# Design review: a minibinder for a WbuC family protein

The target is a WbuC family cupin fold metalloprotein from Stagnimonas aquatica.

Target sequence: MAGAGKGLHAGEGRAGRGRRSQTQPQPPGPALTRRLGPAELAALRAAAEASPRRRAHLELHAGGADDALQRFLVGMLPGSYVRAHRHVQAHKLELTACLAGAFELLLFDDRGALLERQGLAVDGNGLCLVQIPPNTWHSLIVREGFAVLLEVKLGPYEAASDKDFAPWAPVEGSAEADHCLRWLHGAVAGQRYLA

Starting binder sequence: MKKFTEEEQAKLEALLERAEKDKDARKEVAKKAIEVLSKSKNPQLRAFGDIIRADPHGRDGYPFKGDDLVAYLRLIFKLFRRR

Predicted starting complex, target first:
């Protein structure tokens, strides 16, 4: 059941009203566009800092899990462990854009060997946007500071079928996760995680 | 920083207390907290509603325990409580 989606839309005025609403000082209200600025980013940062996962998601879409276009901001800190995974549905791809700070995208072969480490950053010498095709084993880390990405993928979202987790990668929150996170930070191409 | 309204504070305080004392209530608490936060005139409180909504339904692969919910409610209370 879709929850009550927040319609960020103008709540006043009819076309042709001619007159004015004396309580309408600002340009287009929430109904015309969904806008996120410093207040929303501060909330996302604070939530990531408070989260045991050291990251937080902010849902941008109004239709919940049934929305055809799933959209999140993800705020992430260095202590966050993202279990290596892939998306197996052939029509799904994941668009990931770095909006603040820097991430590293890690790509693995089927046996867990690190194939590539790709930097994602807003400016400078790296990529800022990546499309991750289906069946691509990957993880993300943040080396320092707070980073934000935009994640867009096709819906609907179904938790049971959304991710195929790498069997070699420990479960988030397990005792082994910290060891794996340290390995993700230090691994070089060709290395495999050994528990 | 803009603080809770009196109504917001009373409702969220009761929800936080319930979530701290009763792990089985946490899914219901999350739903009710989202309802309160999504109606707020404070954009930061509305953003926390969107953050909580993403958490119970879409966290990448780990089971819902409600620990993030409690952390978020404690944070929100720390930031926005009235005296």
């Amino acid at each position: 059941m879709a929850g009550a989606g927040k319609g960020l839309h103008a709540g006043e005025g009819r076309a042709g009203r001619g007159r004015r609403s004396q309580t309408q000082p600002q340009p287009p209200g929430p109904a015309l566009t969904r806008r996120l600025g410093p207040a929303e980013l501060a909330a996302l940062r604070a939530a990531a800092e408070a989260s045991p996962r050291r990251r937080a998601h902010l849902e941008l879409h109004a239709g919940g899990a049934d929305d055809a276009l799933q959209r999140f901001l993800v705020g992430m800190l260095p202590g966050s462990y993202v279990r290596a995974h892939r998306h197996v549905q052939a029509h799904k791809l994941e668009l990931t854009a770095c909006l603040a700070g820097a991430f590293e995208l890690l790509l693995f072969d089927d046996r867990g060997a690190l194939l590539e480490r790709q930097g994602l950053a807003v400016d400078g010498n790296g990529l800022c946007l990546v499309q991750i095709p289906p069946n691509t084993w990957h993880s993300l880390i943040v080396r320092e500071g707070f980073a934000v990405l935009l994640e867009v993928k096709l819906g609907p979202y179904e938790a049971a079928s959304d991710k195929d987790f790498a069997p070699w990668a420990p479960v988030e929150g397990s005792a082994e996760a910290d060891h794996c996170l340290r390995w993700l930070h230090g691994a070089v191409a060709g290395q495999r995680y050994l528990a | 920083m803009k603080k809770f309204t009196e109504e917001e504070q009373a409702k969220l305080e009761a929800l936080l207390e319930r979530a701290e004392k009763d792990k089985d209530a946490r899914k219901e608490v999350a739903k009710k907290a989202i309802e309160v936060l999504s109606k707020s005139k404070n954009p930061q409180l509305r953003a926390f509603g969107d953050i909580i909504r993403a958490d119970p339904h879409g966290r990448d692969g780990y089971p819902f325990k409600g620990d993030d919910l409690v952390a978020y409610l404690r944070l929100i209370f720390k930031l926005f409580r009235r005296r």

All structures and effects described here are model-based predictions, and none has been tested experimentally.

1. The first variant changes the binder's R to E at position 53 and D to F at position 67. R53 packs against target E59, while D67 only grazes target P52. The pair is likely to be highly detrimental to binding relative to the starting design. No reliable pose emerges. Placing an acid beside target E59 may cause repulsion, although the two mutations are not separated.

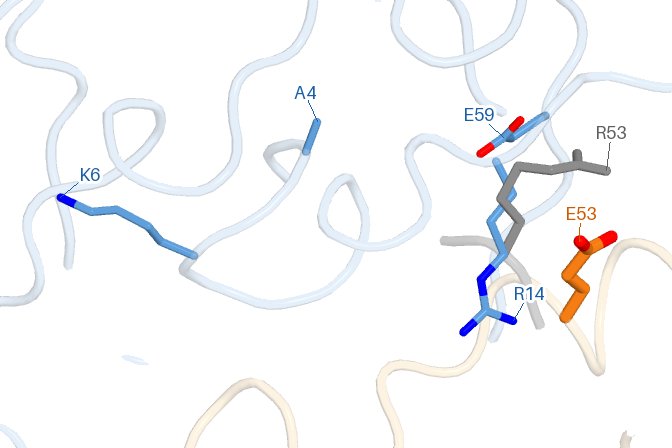
Binder R to E at position 53 near target E59, with the old side chain in gray, the new one in orange and target residues in blue. The close-ups each come from a single predicted structure, whose polar contacts are dashed; the description keeps to bonds found in a majority of the models.

2. This variant changes S to Y at position 38, which has no steady target contact, and F to Y at position 48, which rests on target A43. The substitutions sharply reduce predicted affinity. The model cannot place the binder with confidence. An added hydroxyl may suit the target's alanine-rich helix poorly, or the bulk at position 38 may disturb the binder's fold.

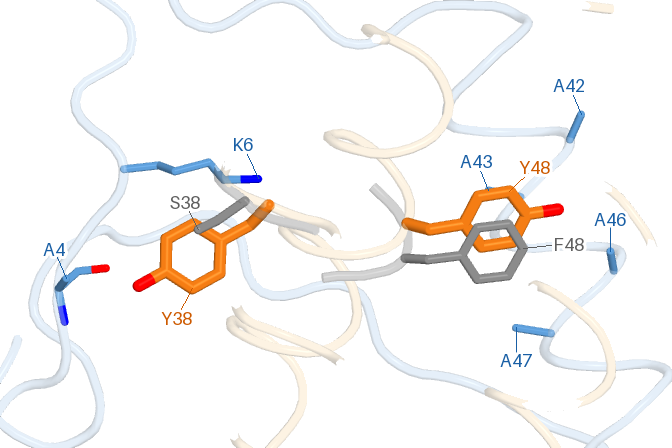
Binder F to Y at position 48 and S to Y at position 38, overlaid on the earlier pose near target A42, A43, A46 and A47.

3. The mutations are D to S at position 50 and D to E at position 68. D50 forms a salt bridge with target R34, packs against target L58 and makes a backbone hydrogen bond with target E59. D68 hydrogen-bonds to target S51 and pairs with target R53. Following these changes, the target is expected to be bound far worse than by the running best. The pose is unresolved. Serine may cover target L58 too sparsely, and the longer glutamate may overshoot its partners.

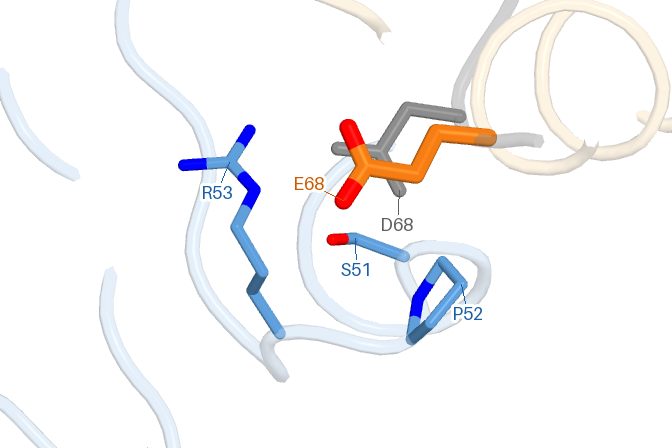
Binder D to E at position 68, overlaid on the earlier pose near target S51, P52 and R53.

4. Here F becomes L at position 48, over target A43, and A becomes P at position 54, against target H57, E59 and F72. Once these mutations are made, the modelled interaction is severely undermined. No dependable complex forms. Proline could distort the binder's third helix where it meets the target's strands, and leucine offers less packing surface.

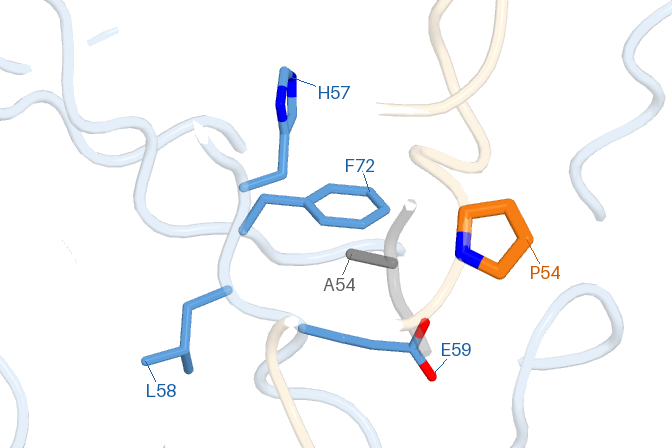
Binder A to P at position 54, overlaid on the earlier pose near target H57, L58, E59 and F72.

5. F to L at position 48, over target A43, is now paired with Y to F at position 62. Y62 hydrogen-bonds to target R53 and lies against it and target E172. The prediction suggests that this pair is very unfavorable to binding. The binder has no clear placement. Losing the hydroxyl may matter, but the leucine shared with variant 4 is equally suspect.

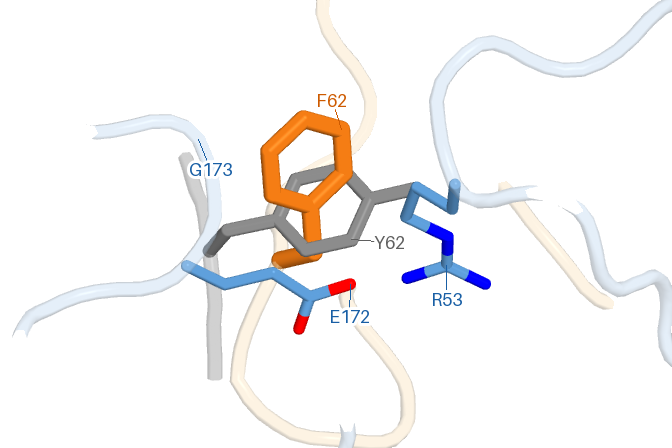
Binder Y to F at position 62 near target R53 and E172.

6. This variant changes F to L at position 4, which makes no steady target contact, and L to A at position 75, which packs against target A46 and A50. The pair is likely to be beneficial for binding, and it becomes the running best. L4 stays off the interface, A75 only brushes the two alanines, and binder Y72 gains packing on target A56. A smaller side chain may let the fourth helix settle closer, though position 4 could contribute indirectly.

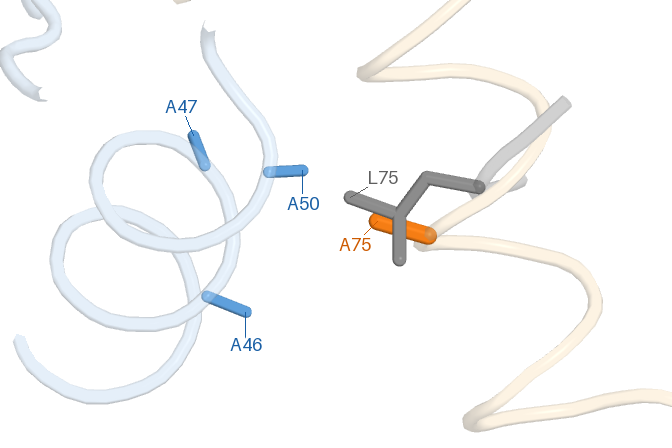
Binder L to A at position 75 near target A46, A47 and A50.

7. The mutations are P to G at position 56, without a steady target contact, and R to D at position 59. In the running best, R59 packs against target H57 and F72, hydrogen-bonds through the backbone to target K163, and sits near the like charges of target K153 and K163. The substitutions are about neutral for predicted affinity and are not kept. D59 forms a salt bridge with target K163 but approaches acidic target E172, and binder D60 loses its bridge to target R55. These gains and losses may cancel.

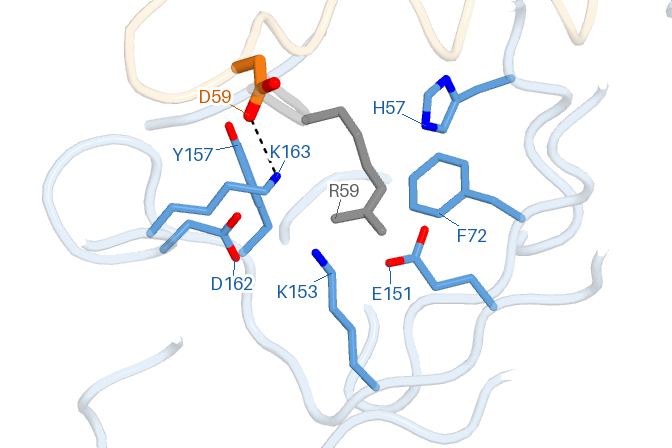
Binder R to D at position 59 near target H57, F72, K153 and K163.

8. Here F becomes L at position 48, now over target A43 and A47, and R becomes F at position 53, against target E59. Following these changes, the target is predicted to be bound much worse than by the running best. No trustworthy pose is found. Phenylalanine cannot complement the target's acid. Every variant with L48 fares badly, which suggests a need for the ring, but that mutation never appears alone.

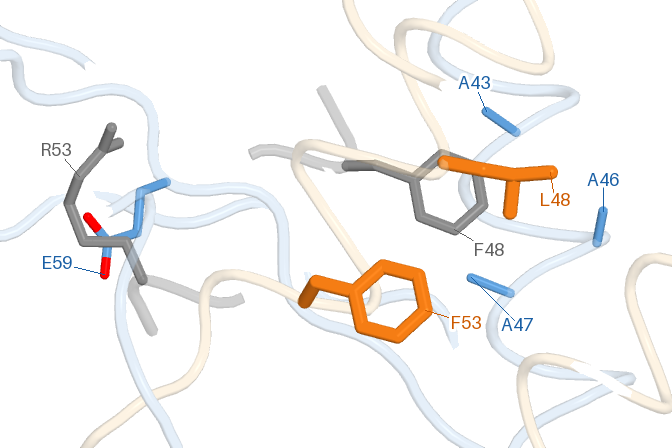
Binder F to L at position 48 and R to F at position 53 near target A43, A46, A47 and E59.

9. This variant changes P to V at position 56, which has no steady target contact, and H to D at position 57, which grazes target Y157. Once both are made, the computed interaction is strengthened, and they are carried forward. V56 remains out of contact, and D57 sits near the like charge of target E59. The gains lie in the following loop: binder D60 hydrogen-bonds to target H57, binder G61 makes a backbone hydrogen bond to target Y157, and binder Y62 packs against target F165. Removing the proline may let this loop seat better.

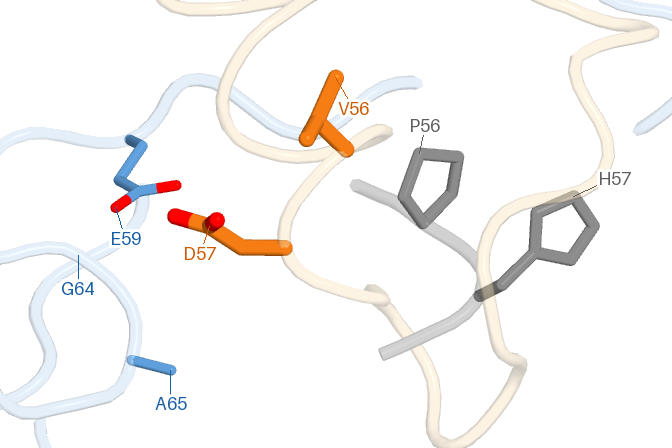
Binder H to D at position 57 and P to V at position 56 near target E59, G64 and A65, with the old binder overlaid on the new pose.

10. The mutations are K to M at position 41, I to Y at position 51 and D to W at position 60. K41 has no steady target contact, I51 nestles among target A43, L44, A47 and L58, and D60 pairs with target R55 and hydrogen-bonds to target H57. In the model, this trio seems highly unfavorable to binding. The pose is uncertain. Tyrosine probably crowds a snug nonpolar pocket, while tryptophan gives up a salt bridge.

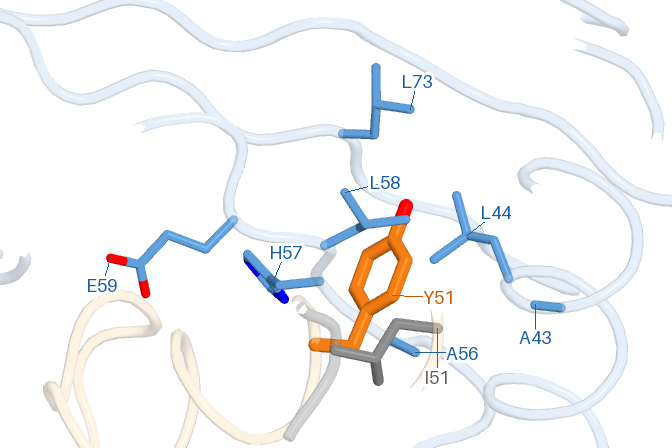
Binder I to Y at position 51, overlaid on the earlier pose near target A43, L44 and L58.

11. Here I becomes H at position 51, in that same pocket, and G becomes P at position 61, whose backbone bonds to target Y157. The pair is likely to be very detrimental relative to the running best. No convincing complex results. Histidine may be too polar for the pocket, and proline may forbid the loop shape that glycine allows.

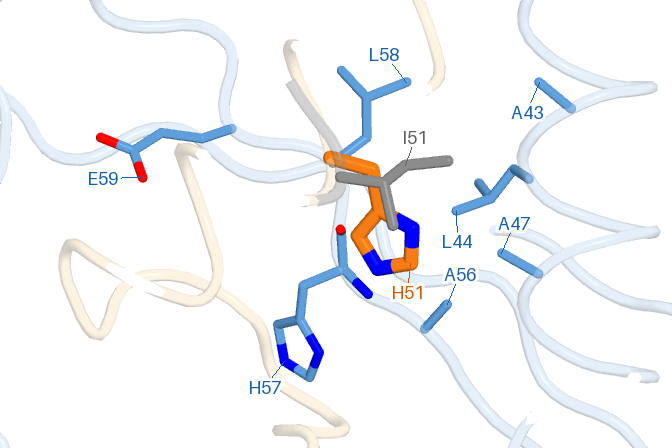
Binder I to H at position 51, overlaid on the earlier pose near target A43, L44, A47 and L58.

12. This variant changes A to G at position 47, A to L at position 54 and R to E at position 59. A47 rests on target E40, A54 meets target H57, E59 and F72, and R59 lies against target H57 near target R53. The substitutions greatly reduce predicted affinity. The pose shifts: L54 packs on the same target residues, but G47 and E59 make only glancing contacts. Binder D60 loses target R55, and binder G61 loses target Y157. Since variant 7 tolerates an acid at position 59, the bulkier leucine or helix-loosening glycine is the likelier cause.

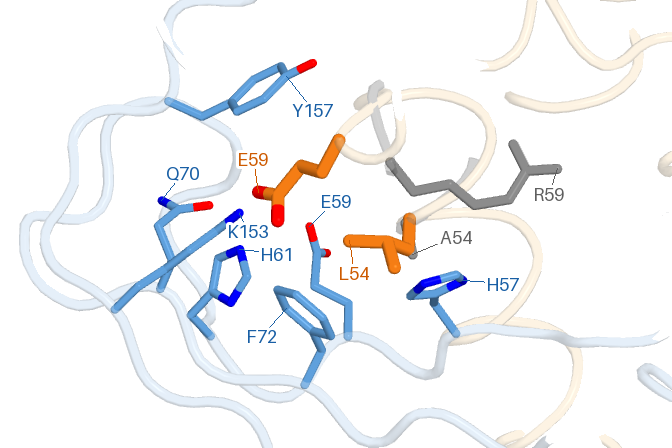
Binder R to E at position 59 and A to L at position 54 near target H57, E59, F72 and Y157.

13. The mutations are A to Y at position 47, R to Y at position 53 and G to Y at position 61. A47 touches target E40, and G61 bonds to target Y157. R53 now forms a salt bridge with target E59 and hydrogen-bonds to the backbone of target E59 and H61. Following these changes, the target is expected to be bound far worse. The model settles on no firm pose. Two large rings probably crowd tight sites, and the third removes a charge pair.

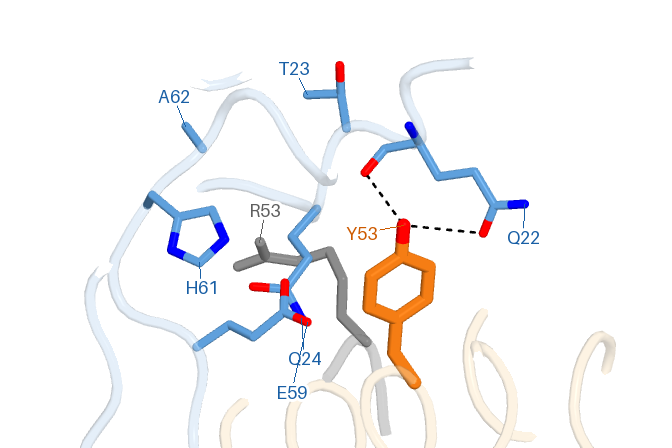
Binder R to Y at position 53 near target E59, H61 and A62.

14. Here D becomes F at position 50, D returns to H at position 57, and F becomes H at position 77. D50 pairs with target R34 and contacts target L58 and E59, D57 lies near target E59, and F77 has no steady target contact. Once these mutations are made, the predicted interaction is strengthened, giving a new running best. F50 packs against target R34 and L58 and retains the backbone bond to target E59. Binder H57 hydrogen-bonds to target E59 and touches target G64, while H77 stays out of contact. Binder F48 also reaches target A46, although binder D60 loses its hydrogen bond to target H57. Broader packing and relief of charge repulsion may both help, and the salt bridge to target R34 appears dispensable.

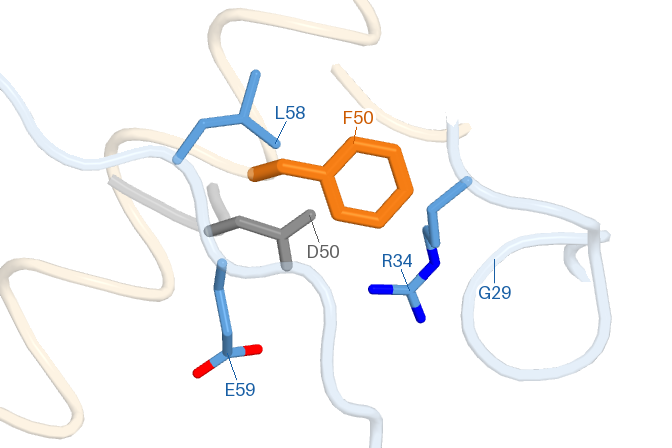
Binder D to F at position 50 near target R34, L58 and E59.

15. This variant changes D to K at position 60, A to I at position 71 and L to V at position 79. D60 now pairs with target R53, R55 and K163, A71 packs against target A50, and L79 brushes target A46. The combination seems, by prediction, very unfavorable to binding. No credible pose remains. Lysine would face three positive charges, and isoleucine may push the fourth helix away.

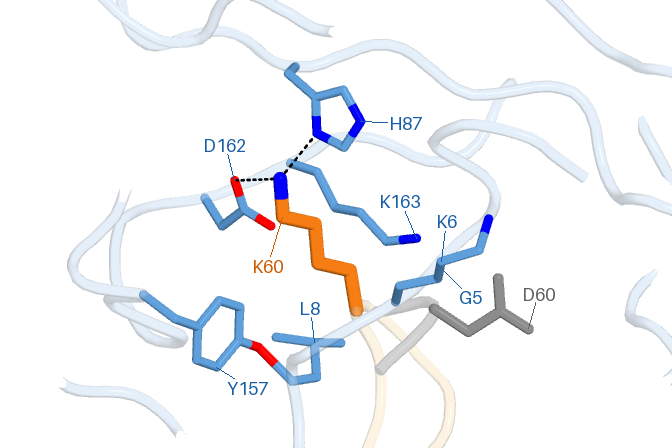
Binder D to K at position 60 near target Y157, D162 and K163.

16. The mutations are A to V at position 47, against target E40, and H to Y at position 57, which contacts target E59 and G64. The pair is likely to be strongly detrimental relative to the running best. V47 touches target E40, A43 and L58, but Y57 has no steady contact and binder F48 loses target A46. Valine may wedge the helices apart, and the lost histidine hydrogen bond may add to the cost.

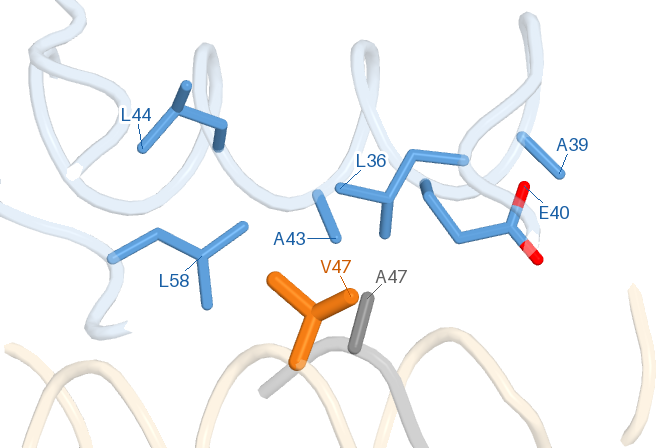
Binder A to V at position 47 near target E40, A43 and L58.

The best design overall is variant 14, with a confidently modelled interface and far better predicted binding than the start. It carries F to L at position 4, D to F at position 50, P to V at position 56, L to A at position 75 and F to H at position 77.

Final binder sequence: MKKLTEEEQAKLEALLERAEKDKDARKEVAKKAIEVLSKSKNPQLRAFGFIIRADVHGRDGYPFKGDDLVAYLRAIHKLFRRR

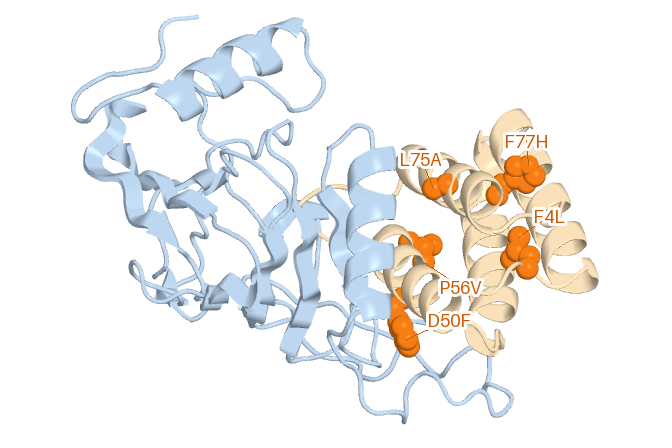
The final complex, with the target in pale blue, the binder in pale orange and side chains that differ from the start as orange spheres.

Every variant combines mutations, so preferences at single positions are inferences. The predictions favor a nonpolar face on the binder's third helix, with F48 over the target's alanines, I51 in the pocket by target L44 and L58, and F50 across target R34 and L58. They favor alanine at binder positions 47, 54, 71 and 75, where the surfaces approach closely.

Around that core, they favor binder R53 and H57 facing target E59, and acidic binder D60 and D68 facing the target's basic patch around R53. In the loop, binder G61 and Y62 hold target Y157, F165 and E172, while position 59 appears able to take either charge. The changes to avoid are added bulk at the small positions, rings at 51, proline at 54 or 61, and loss of the charge at 53 or 60.